Nanobody substitutions at the surface of CsgC

The target is the curli assembly protein CsgC from Pollutimonas, or possibly one domain of it: MVADSNIQVWLETFAKAQPAVVVPYVRSSADTTLRYKVRTVKKSDTGKTVIGQGGVVTVLANVPAALSHMSLSRTPNDECEIDLVLSEAGAADRNYHFKCPD

The starting design is a 124-residue nanobody: QVQLVESGGGLVQAGDSLRVSCAGSGFTFYELSLGWFRQAPGKEREFVASILPAGYTDYADSVRGRFTISRDNAESMMYLQMNSLKPEDTAVYYCAARRFGNGVVGDERYYDYWGQGTQVTVSS

Structure prediction before any mutation:
């Protein structure tokens, strides 16, 4: 079984965009190909909205790579979270959770 | 230790172009989130432009269409090409950087490394 890569994930936020834009980034210690799924989950008094995107990215060792960007519309009092799943051949899925940037 | 040094500032006339540069040292440049900020006398420092590791760019509305940010990772350089300069572009221009991690593009509180600034003066 192939050992997992050491992977780091973070969000870059363009808060001045209208609507705000968030770009998830990934960095891997080794060359790898990752499948990803990004979900934005918003909850309010009136319901729940889920927006999803996915794709494949080739990541060179130690070189940050951008995933699909997201536009975020927020109202006060909404709960908003971003879920990211990374899939690498021969490794268990990696799950990441973020609160939406304000 | 990251060090950033700006250069290329000067006195120009309205309508002119000028390119300012930022030289980086002390680590791997391609992993940095980079930006330009500026501060006019008596004003708060404001965002000008940003360029992320994968080449995503953003600009303040006041400079969009006139300024172009770029980076050369092999030479550890960031540039700001400023066209159609106006007197209101007069400011000290700072390059700024941070390593990867959660951040807000254009919010100076997320940038840990700063240059000394280079003066750009645009006369009418």
């Amino acid at each position: 079984m192939v050992a997992d890569s050491n992977i780091q994930v973070w969000l870059e936020t363009f808060a001045k965009a209208q609507p705000a834009v968030v770009v998830p980034y990934v960095r891997s210690s080794a060359d790898t190909t990752l499948r990803y799924k990004v979900r934005t989950v918003k909850k309010s008094d009136t319901g729940k909205t889920v927006i999803g995107q996915g794709g494949v990215v080739t990541v060179l060792a130690n070189v940050p790579a951008a995933l699909s960007h997201m536009s975020l519309s927020r109202t006060p009092n909404d709960e908003c979270e971003i879920d990211l799943v990374l899939s690498e051949a021969g490794a268990a899925d990696r799950n990441y959770h973020f609160k939406c940037p304000d | 230790q990251v060090q950033l040094v700006e250069s290329g500032g000067g006195l120009v006339q309205a309508g002119d172009s000028l390119r300012v540069s930022c030289a980086g040292s002390g680590f791997t440049f391609y992993e940095l989130s980079l930006g330009w900020f500026r501060q006019a006398p008596g004003k708060e420092r404001e965002f000008v432009a940003s360029i992320l590791p994968a080449g995503y760019t953003d600009y303040a509305d006041s400079v969009r269409g006139r300024f172009t940010i770029s980076r050369d990772n092999a030479e550890s350089m960031m540039y700001l090409q400023m066209n159609s300069l106006k007197p209101e572009d007069t400011a000290v221009y700072y390059c700024a950087a941070r390593r990867f991690g959660n951040g807000v593009v254009g919010d100076e509180r997320y940038y840990d490394y700063w240059g000394q600034g280079t003066q750009v003066t645009v006369s009418s």

Residues are numbered sequentially along each chain, without an antibody numbering scheme. Every structure and binding outcome described here comes from a predictive model, and none is measured.

The nanobody lays CDR3 along a target strand. Binder N102 hydrogen-bonds to the backbone of target L11, while G103 and V105 pair backbone to backbone with the strand at L11 and T13. Nearby, binder F100 rests against target Q8, W10 and R27. The target's E12 takes a salt bridge from binder R98 and a hydrogen bond from S33.

CDR2, from L52 to D58, covers a largely hydrophobic patch that includes target F14, V23, Y25 and A66. In CDR1, binder Y30 and E31 meet the target loop around P64, and E31 forms a salt bridge with target R27. Each mutant is built from and compared with the reference, the best design so far. Substitutions are always in the binder.

1. G101F puts an aromatic ring on a CDR3 glycine that only grazes target W10, L11 and E12. The mutant ranks far lower, and the model cannot place it with confidence. A large, rigid side chain may be hard to accommodate just before the loop joins the target strand.

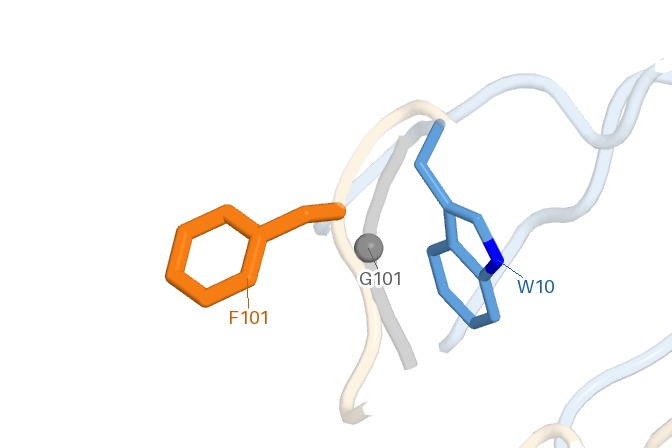
G101F beside target W10, with the old side chain in gray, the new one in orange and target residues in blue. Only one of the repeated predictions is pictured each time, with dashes for its possible hydrogen bonds; the text counts only contacts that most of the models share.

2. E31F/D58E changes the glutamate that pairs with target R27 and touches P64, and lengthens the aspartate lying against target F14. The modelled interface deteriorates sharply, leaving no reliable pose. Phenylalanine offers R27 no hydrogen-bond partner, which could matter, but its effect cannot be separated from that of D58E.

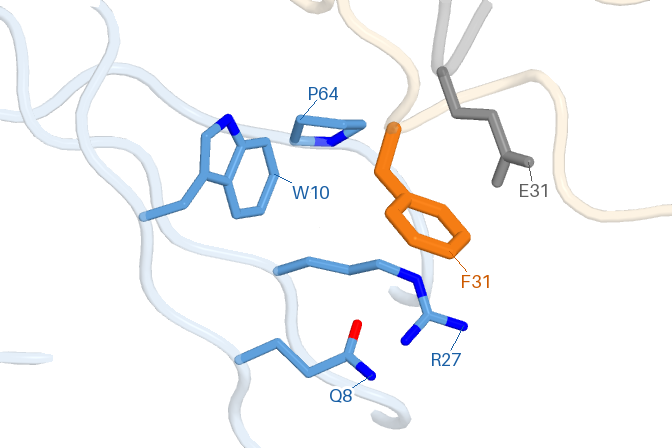
E31F with target Q8, W10, R27 and P64.

3. Y56F/F100L removes the hydroxyl from a tyrosine touching target V23 and A66, and replaces the ring that rests on target Q8, W10 and R27. Although both substitutions look conservative, the mutant ranks much lower. Its placement is uncertain, so the contacts do not reveal which is responsible.

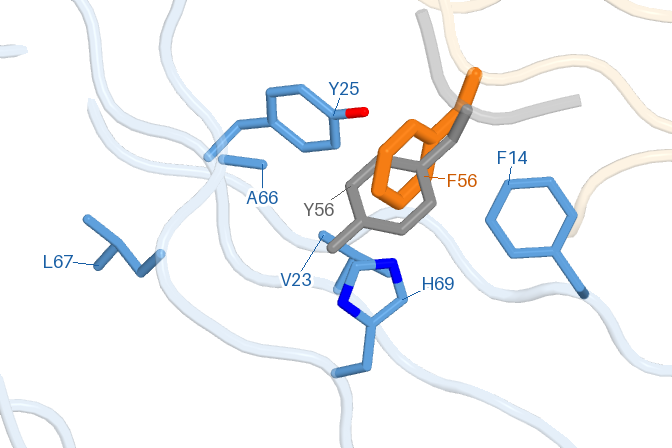
Y56F with target F14, V23, Y25, A66, L67 and H69.

4. G101N gives a small polar side chain to the glycine at the edge of target W10, L11 and E12. The modelled interface improves, and this mutant becomes the reference. N101 itself only brushes W10 and L11, but binder N102 now reaches target F98 and Y30 reaches target N62. The benefit is probably indirect: asparagine tolerates many of the turn conformations that glycine adopts, while leaving the loop less flexible.

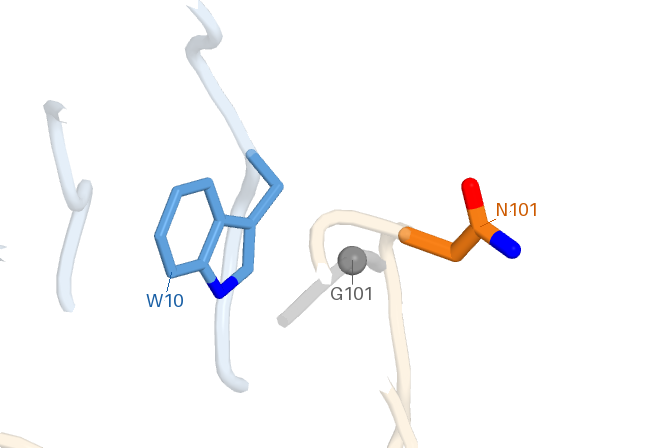
G101N next to target W10.

5. S33D/G103D introduces two acids, one at the serine bonded to target E12 and one at the glycine paired with target L11 and T13. The design falls far below the reference and has no dependable pose. D33 would put a negative charge beside E12, and D103 would bring another close to the same strand. Either could be costly.

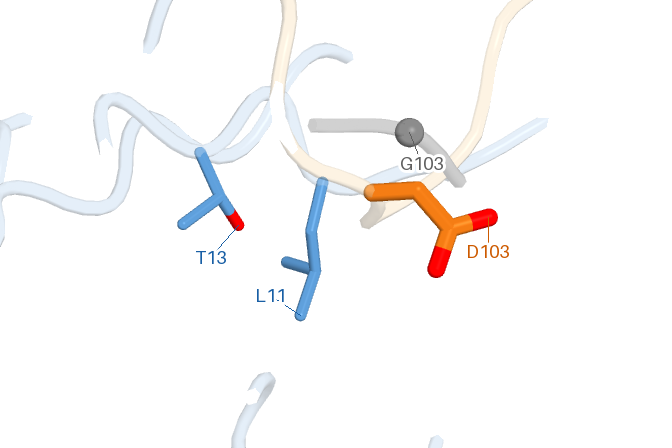
G103D near target L11 and T13, with the mutant laid onto the earlier design's pose.

6. F100V/V104S shrinks the ring against target Q8, W10 and R27, and makes polar a valine that lightly touches target T13 and A15. A steep deterioration of the modelled interface follows, and the binder's position becomes unclear. V100 may cover W10 poorly, or serine may support the extended backbone at 104 less well than valine.

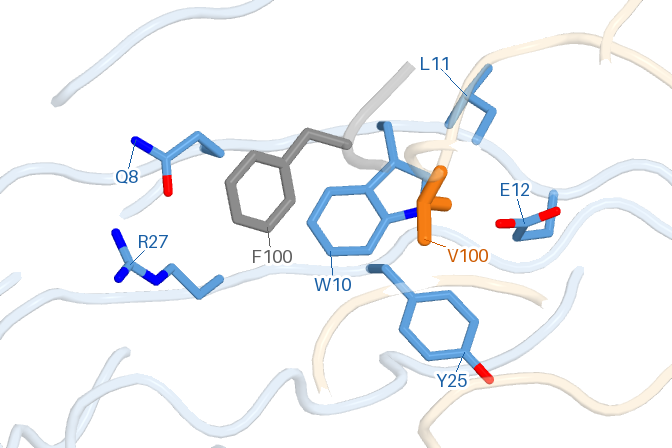
F100V among target Q8, W10, E12, Y25 and R27, with the mutant overlaid on the earlier design's pose.

7. Y56K/G103S replaces the tyrosine, which in the current reference lies against target F14, along with the glycine paired with target L11 and T13. This mutant ranks far lower, with no trustworthy placement. Lysine trades a flat ring for a flexible, charged chain on a hydrophobic patch, while serine adds a polar group where the backbones meet. Both are plausible causes.

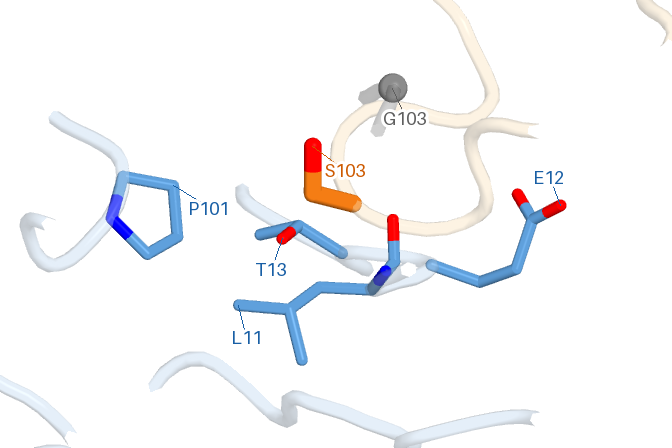
G103S near target L11, E12 and T13, with the mutant superposed on the earlier design's pose.

8. G103A adds just a methyl group to the glycine that pairs with target L11 and T13. The ranking drops a long way. A103 keeps both backbone partners, so lost hydrogen bonds do not explain the result. Perhaps the loop, with its present neighbouring residues, must strain to make room for the methyl.

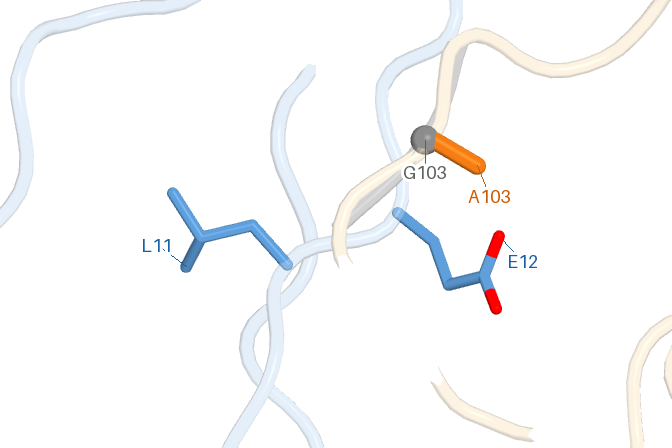
G103A beside target L11 and E12.

9. L52E puts a charge on the CDR2 leucine nestled against target E12, F14 and Y25. The modelled interface deteriorates severely, and no convincing pose emerges. The likely cost is twofold: a hydrophobic contact with two aromatic rings is lost, and a carboxylate sits next to the target's own.

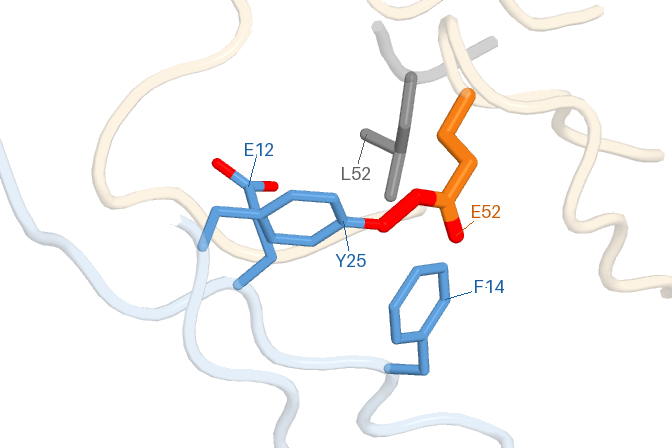
L52E with target E12, F14 and Y25.

10. E31Q exchanges the acid that forms a salt bridge with target R27 for an amide of similar size. The mutant ranks higher and takes over as the reference, carrying N101 with it. Q31 gives up the salt bridge, but hydrogen-bonds to the backbone of target N62 and lies against P64. An amide can donate as well as accept hydrogen bonds, which may suit this loop better. An exposed salt bridge can also be worth less than it appears, since water competes for both charges.

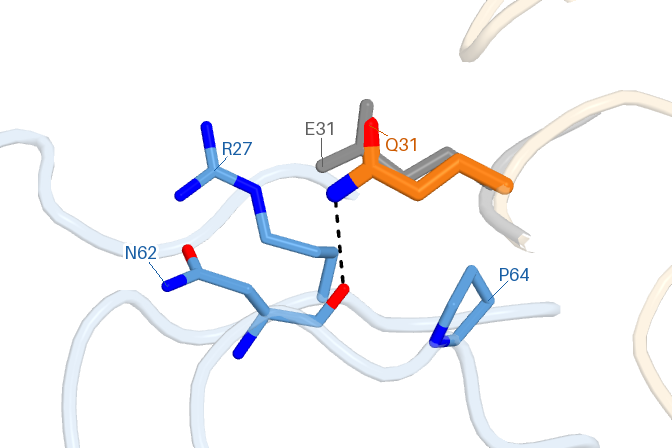
E31Q with target R27, N62 and P64.

11. G103M/V105W enlarges two strand-pairing residues: the glycine bonded to target L11 and T13, and the valine that bonds to T13 and touches F14. The result ranks far lower and cannot be positioned reliably. Bulk at either site could hold the two backbones too far apart to pair.

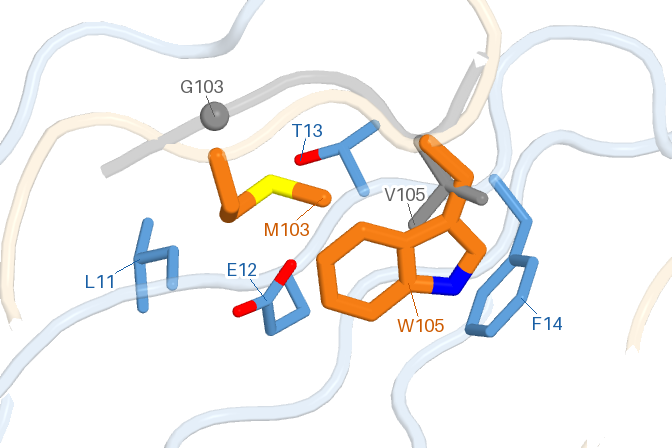
G103M/V105W along target L11 to F14, with the mutant laid onto the earlier design's pose.

12. G103Q places a long polar side chain, on its own, at the glycine paired with target L11 and T13. Deterioration of the modelled interface is large, and the pose is left in doubt. Glutamine's capacity for hydrogen bonding probably cannot compensate for the room it needs so close to the strand.

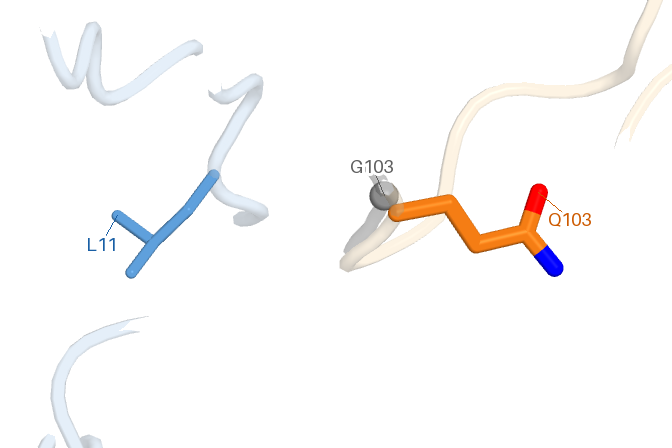
G103Q beside target L11.

13. L52Y/N101D makes aromatic the leucine touching target E12, F14 and Y25, and makes acidic the asparagine that skims target W10 and L11. The mutant ranks well below the reference, a large fall with no credible pose. Tyrosine may crowd the leucine's site, and aspartate adds negative charge not far from E12; the pair does not distinguish these explanations.

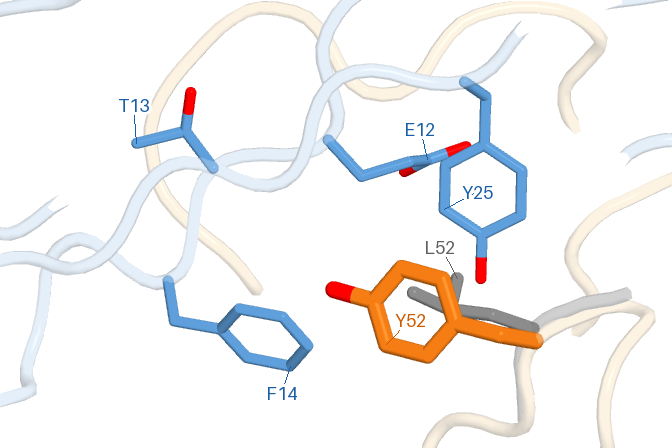
L52Y with target E12, T13, F14 and Y25, the mutant overlaid on the earlier design's pose.

14. N102L replaces an asparagine that touches target W10 and F98 and hydrogen-bonds to the backbone of L11. The modelled interface deteriorates greatly, and the model settles on no clear placement. Leucine is similar in size and might seem suited to aromatic neighbours, but its side chain cannot form hydrogen bonds. That suggests the polar link to L11 helps anchor the loop.

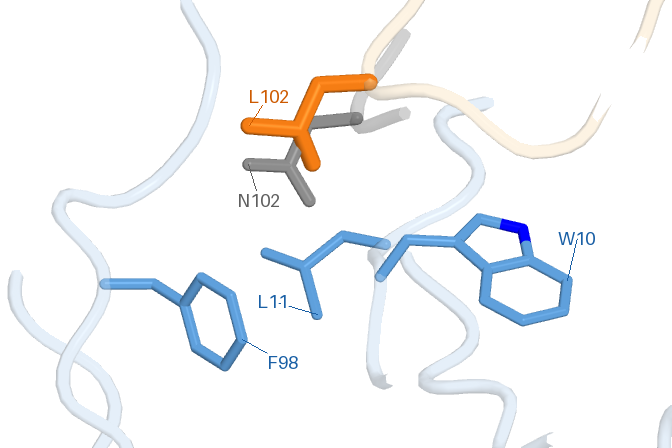
N102L with target W10, L11 and F98.

15. N101G restores glycine where asparagine makes only glancing contact with target W10 and L11, keeping Q31. It ranks lower. G101 grazes those residues and E12, while binder N102 loses target F98 and Y56 shifts from target H69 toward V23. This reversal supports the inference from mutant 4 that N101 helps by positioning its neighbours.

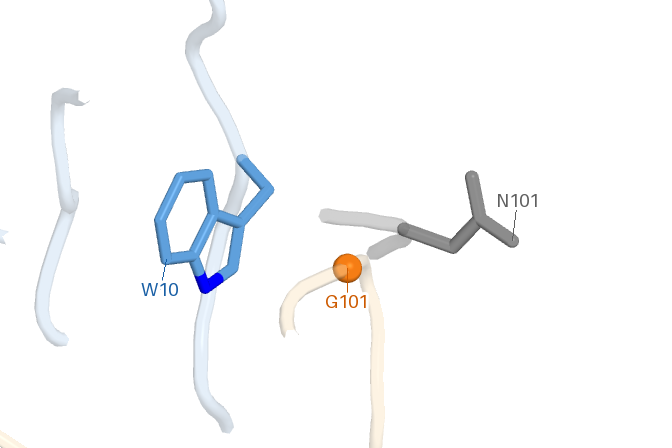
N101G next to target W10.

16. L52F keeps a hydrophobic residue against target E12, F14 and Y25 but exchanges the branched chain for a ring. The mutant ranks far lower and lacks a well-defined pose. Taken with L52E, this suggests that the site needs leucine's size and shape as well as its nonpolar character.

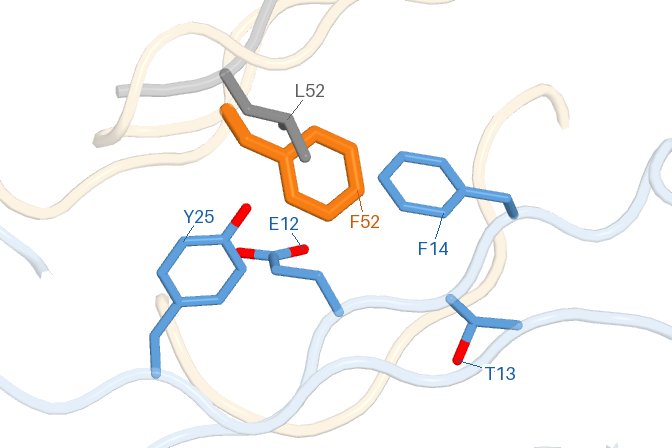
L52F with target E12, T13, F14 and Y25.

17. F100P/G103A replaces the ring lying on target Q8, W10 and R27 with proline, and adds a methyl to the glycine paired with target L11 and T13. The modelled interface improves, and both substitutions enter the reference. P100 touches W10 and accepts a hydrogen bond from Q8 through its backbone, while A103 maintains the strand pairing. Binder Q31 now lies against and hydrogen-bonds to R27, which position 100 no longer touches. Binder Y56 leaves target Y25 and H69 for F14. Since G103A alone fared badly in mutant 8, proline may shape the loop so that alanine fits. However, F100P is not tested alone, and mutant 8 also lacked Q31, so the credit belongs to the combination.

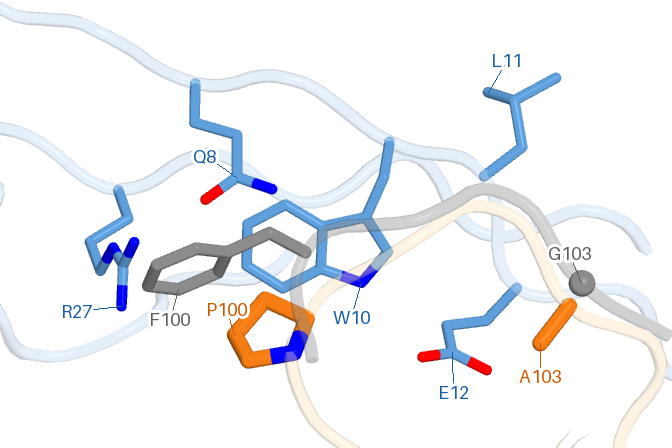
F100P/G103A with target Q8, W10, L11, E12 and R27.

18. N102S/A103S shortens the asparagine that touches target W10 and bonds to L11, and adds a hydroxyl to the alanine paired with target L11 and T13. The design ranks much lower. S102 keeps the bond to L11 but loses W10, and S103 keeps the pairing and gains a hydrogen bond to target E12. That extra bond is not enough: the lost contact with W10, or a hydroxyl in a tight space, may outweigh it.

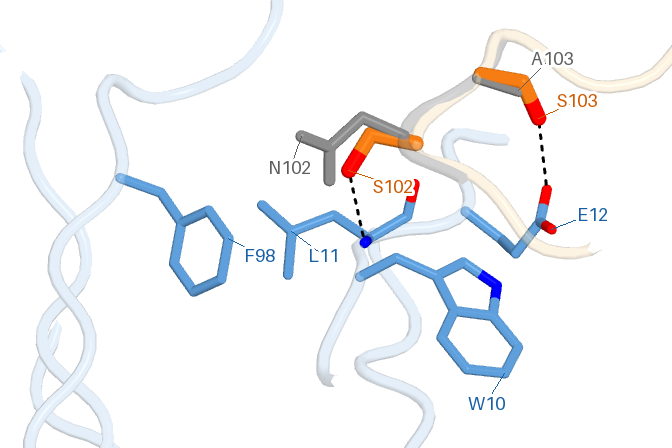
N102S/A103S with target W10, L11, E12 and F98.

19. P100W puts a large aromatic residue in place of the proline that bonds to target Q8 and touches W10. The modelled interface deteriorates heavily. W100 contacts Q8, W10 and R27, much as phenylalanine did, and binder N102 regains target F98, but the backbone bond to Q8 disappears. With A103 present, proline's constraint on the loop seems to matter more than a broader contact surface.

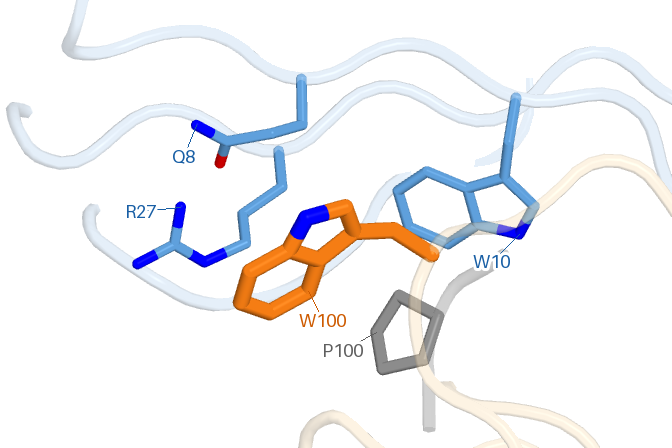
P100W with target Q8, W10 and R27.

The best design overall is mutant 17, which carries E31Q/F100P/G101N/G103A. It ranks far higher than the starting design, and its interface is predicted with confidence.

Its sequence is: QVQLVESGGGLVQAGDSLRVSCAGSGFTFYQLSLGWFRQAPGKEREFVASILPAGYTDYADSVRGRFTISRDNAESMMYLQMNSLKPEDTAVYYCAARRPNNAVVGDERYYDYWGQGTQVTVSS

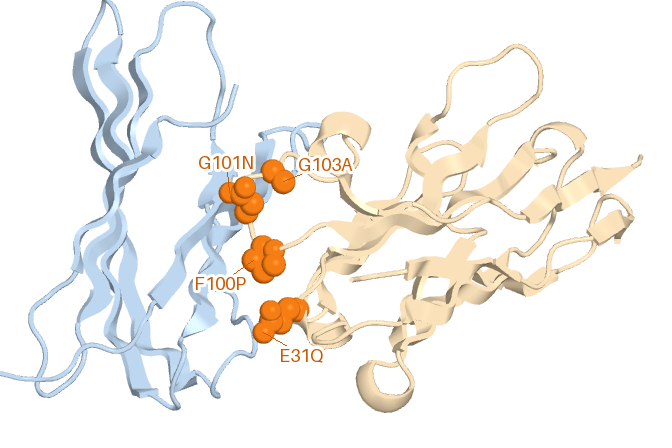
The final complex, with the target in pale blue, the binder in pale orange and the side chains that differ from the start as orange spheres.

Against this target, the predictions favor a CDR3 that pairs closely with the strand at L11 and T13, through the backbones of binder residues 103 and 105. Position 103 needs to be very small: glycine serves, and alanine is favored only in the design that also has P100 and Q31. Every mutant with something larger there ranks far lower. Position 102 favors asparagine, which both bonds to target L11 and touches W10, over leucine. Just before it, proline at 100 and asparagine at 101 appear to help by shaping the loop. Phenylalanine at 101 and tryptophan in place of P100 are disfavored.

Beside the strand, the best model retains binder S33 and R98 as partners for target E12, and mutants that add acids nearby fare poorly. On the patch around target F14 and Y25, the predictions favor leucine at 52 over a charge or a ring. Binder Y56 and V105 also cover F14, although they are only changed in double mutants, so their individual importance is less certain. At position 31, a neutral amide that can reach both target R27 and the N62 backbone is preferred to the original acid. Across the site, the predictions favor compact side chains and well-placed hydrogen bonds, and argue against adding bulk simply to gain contact.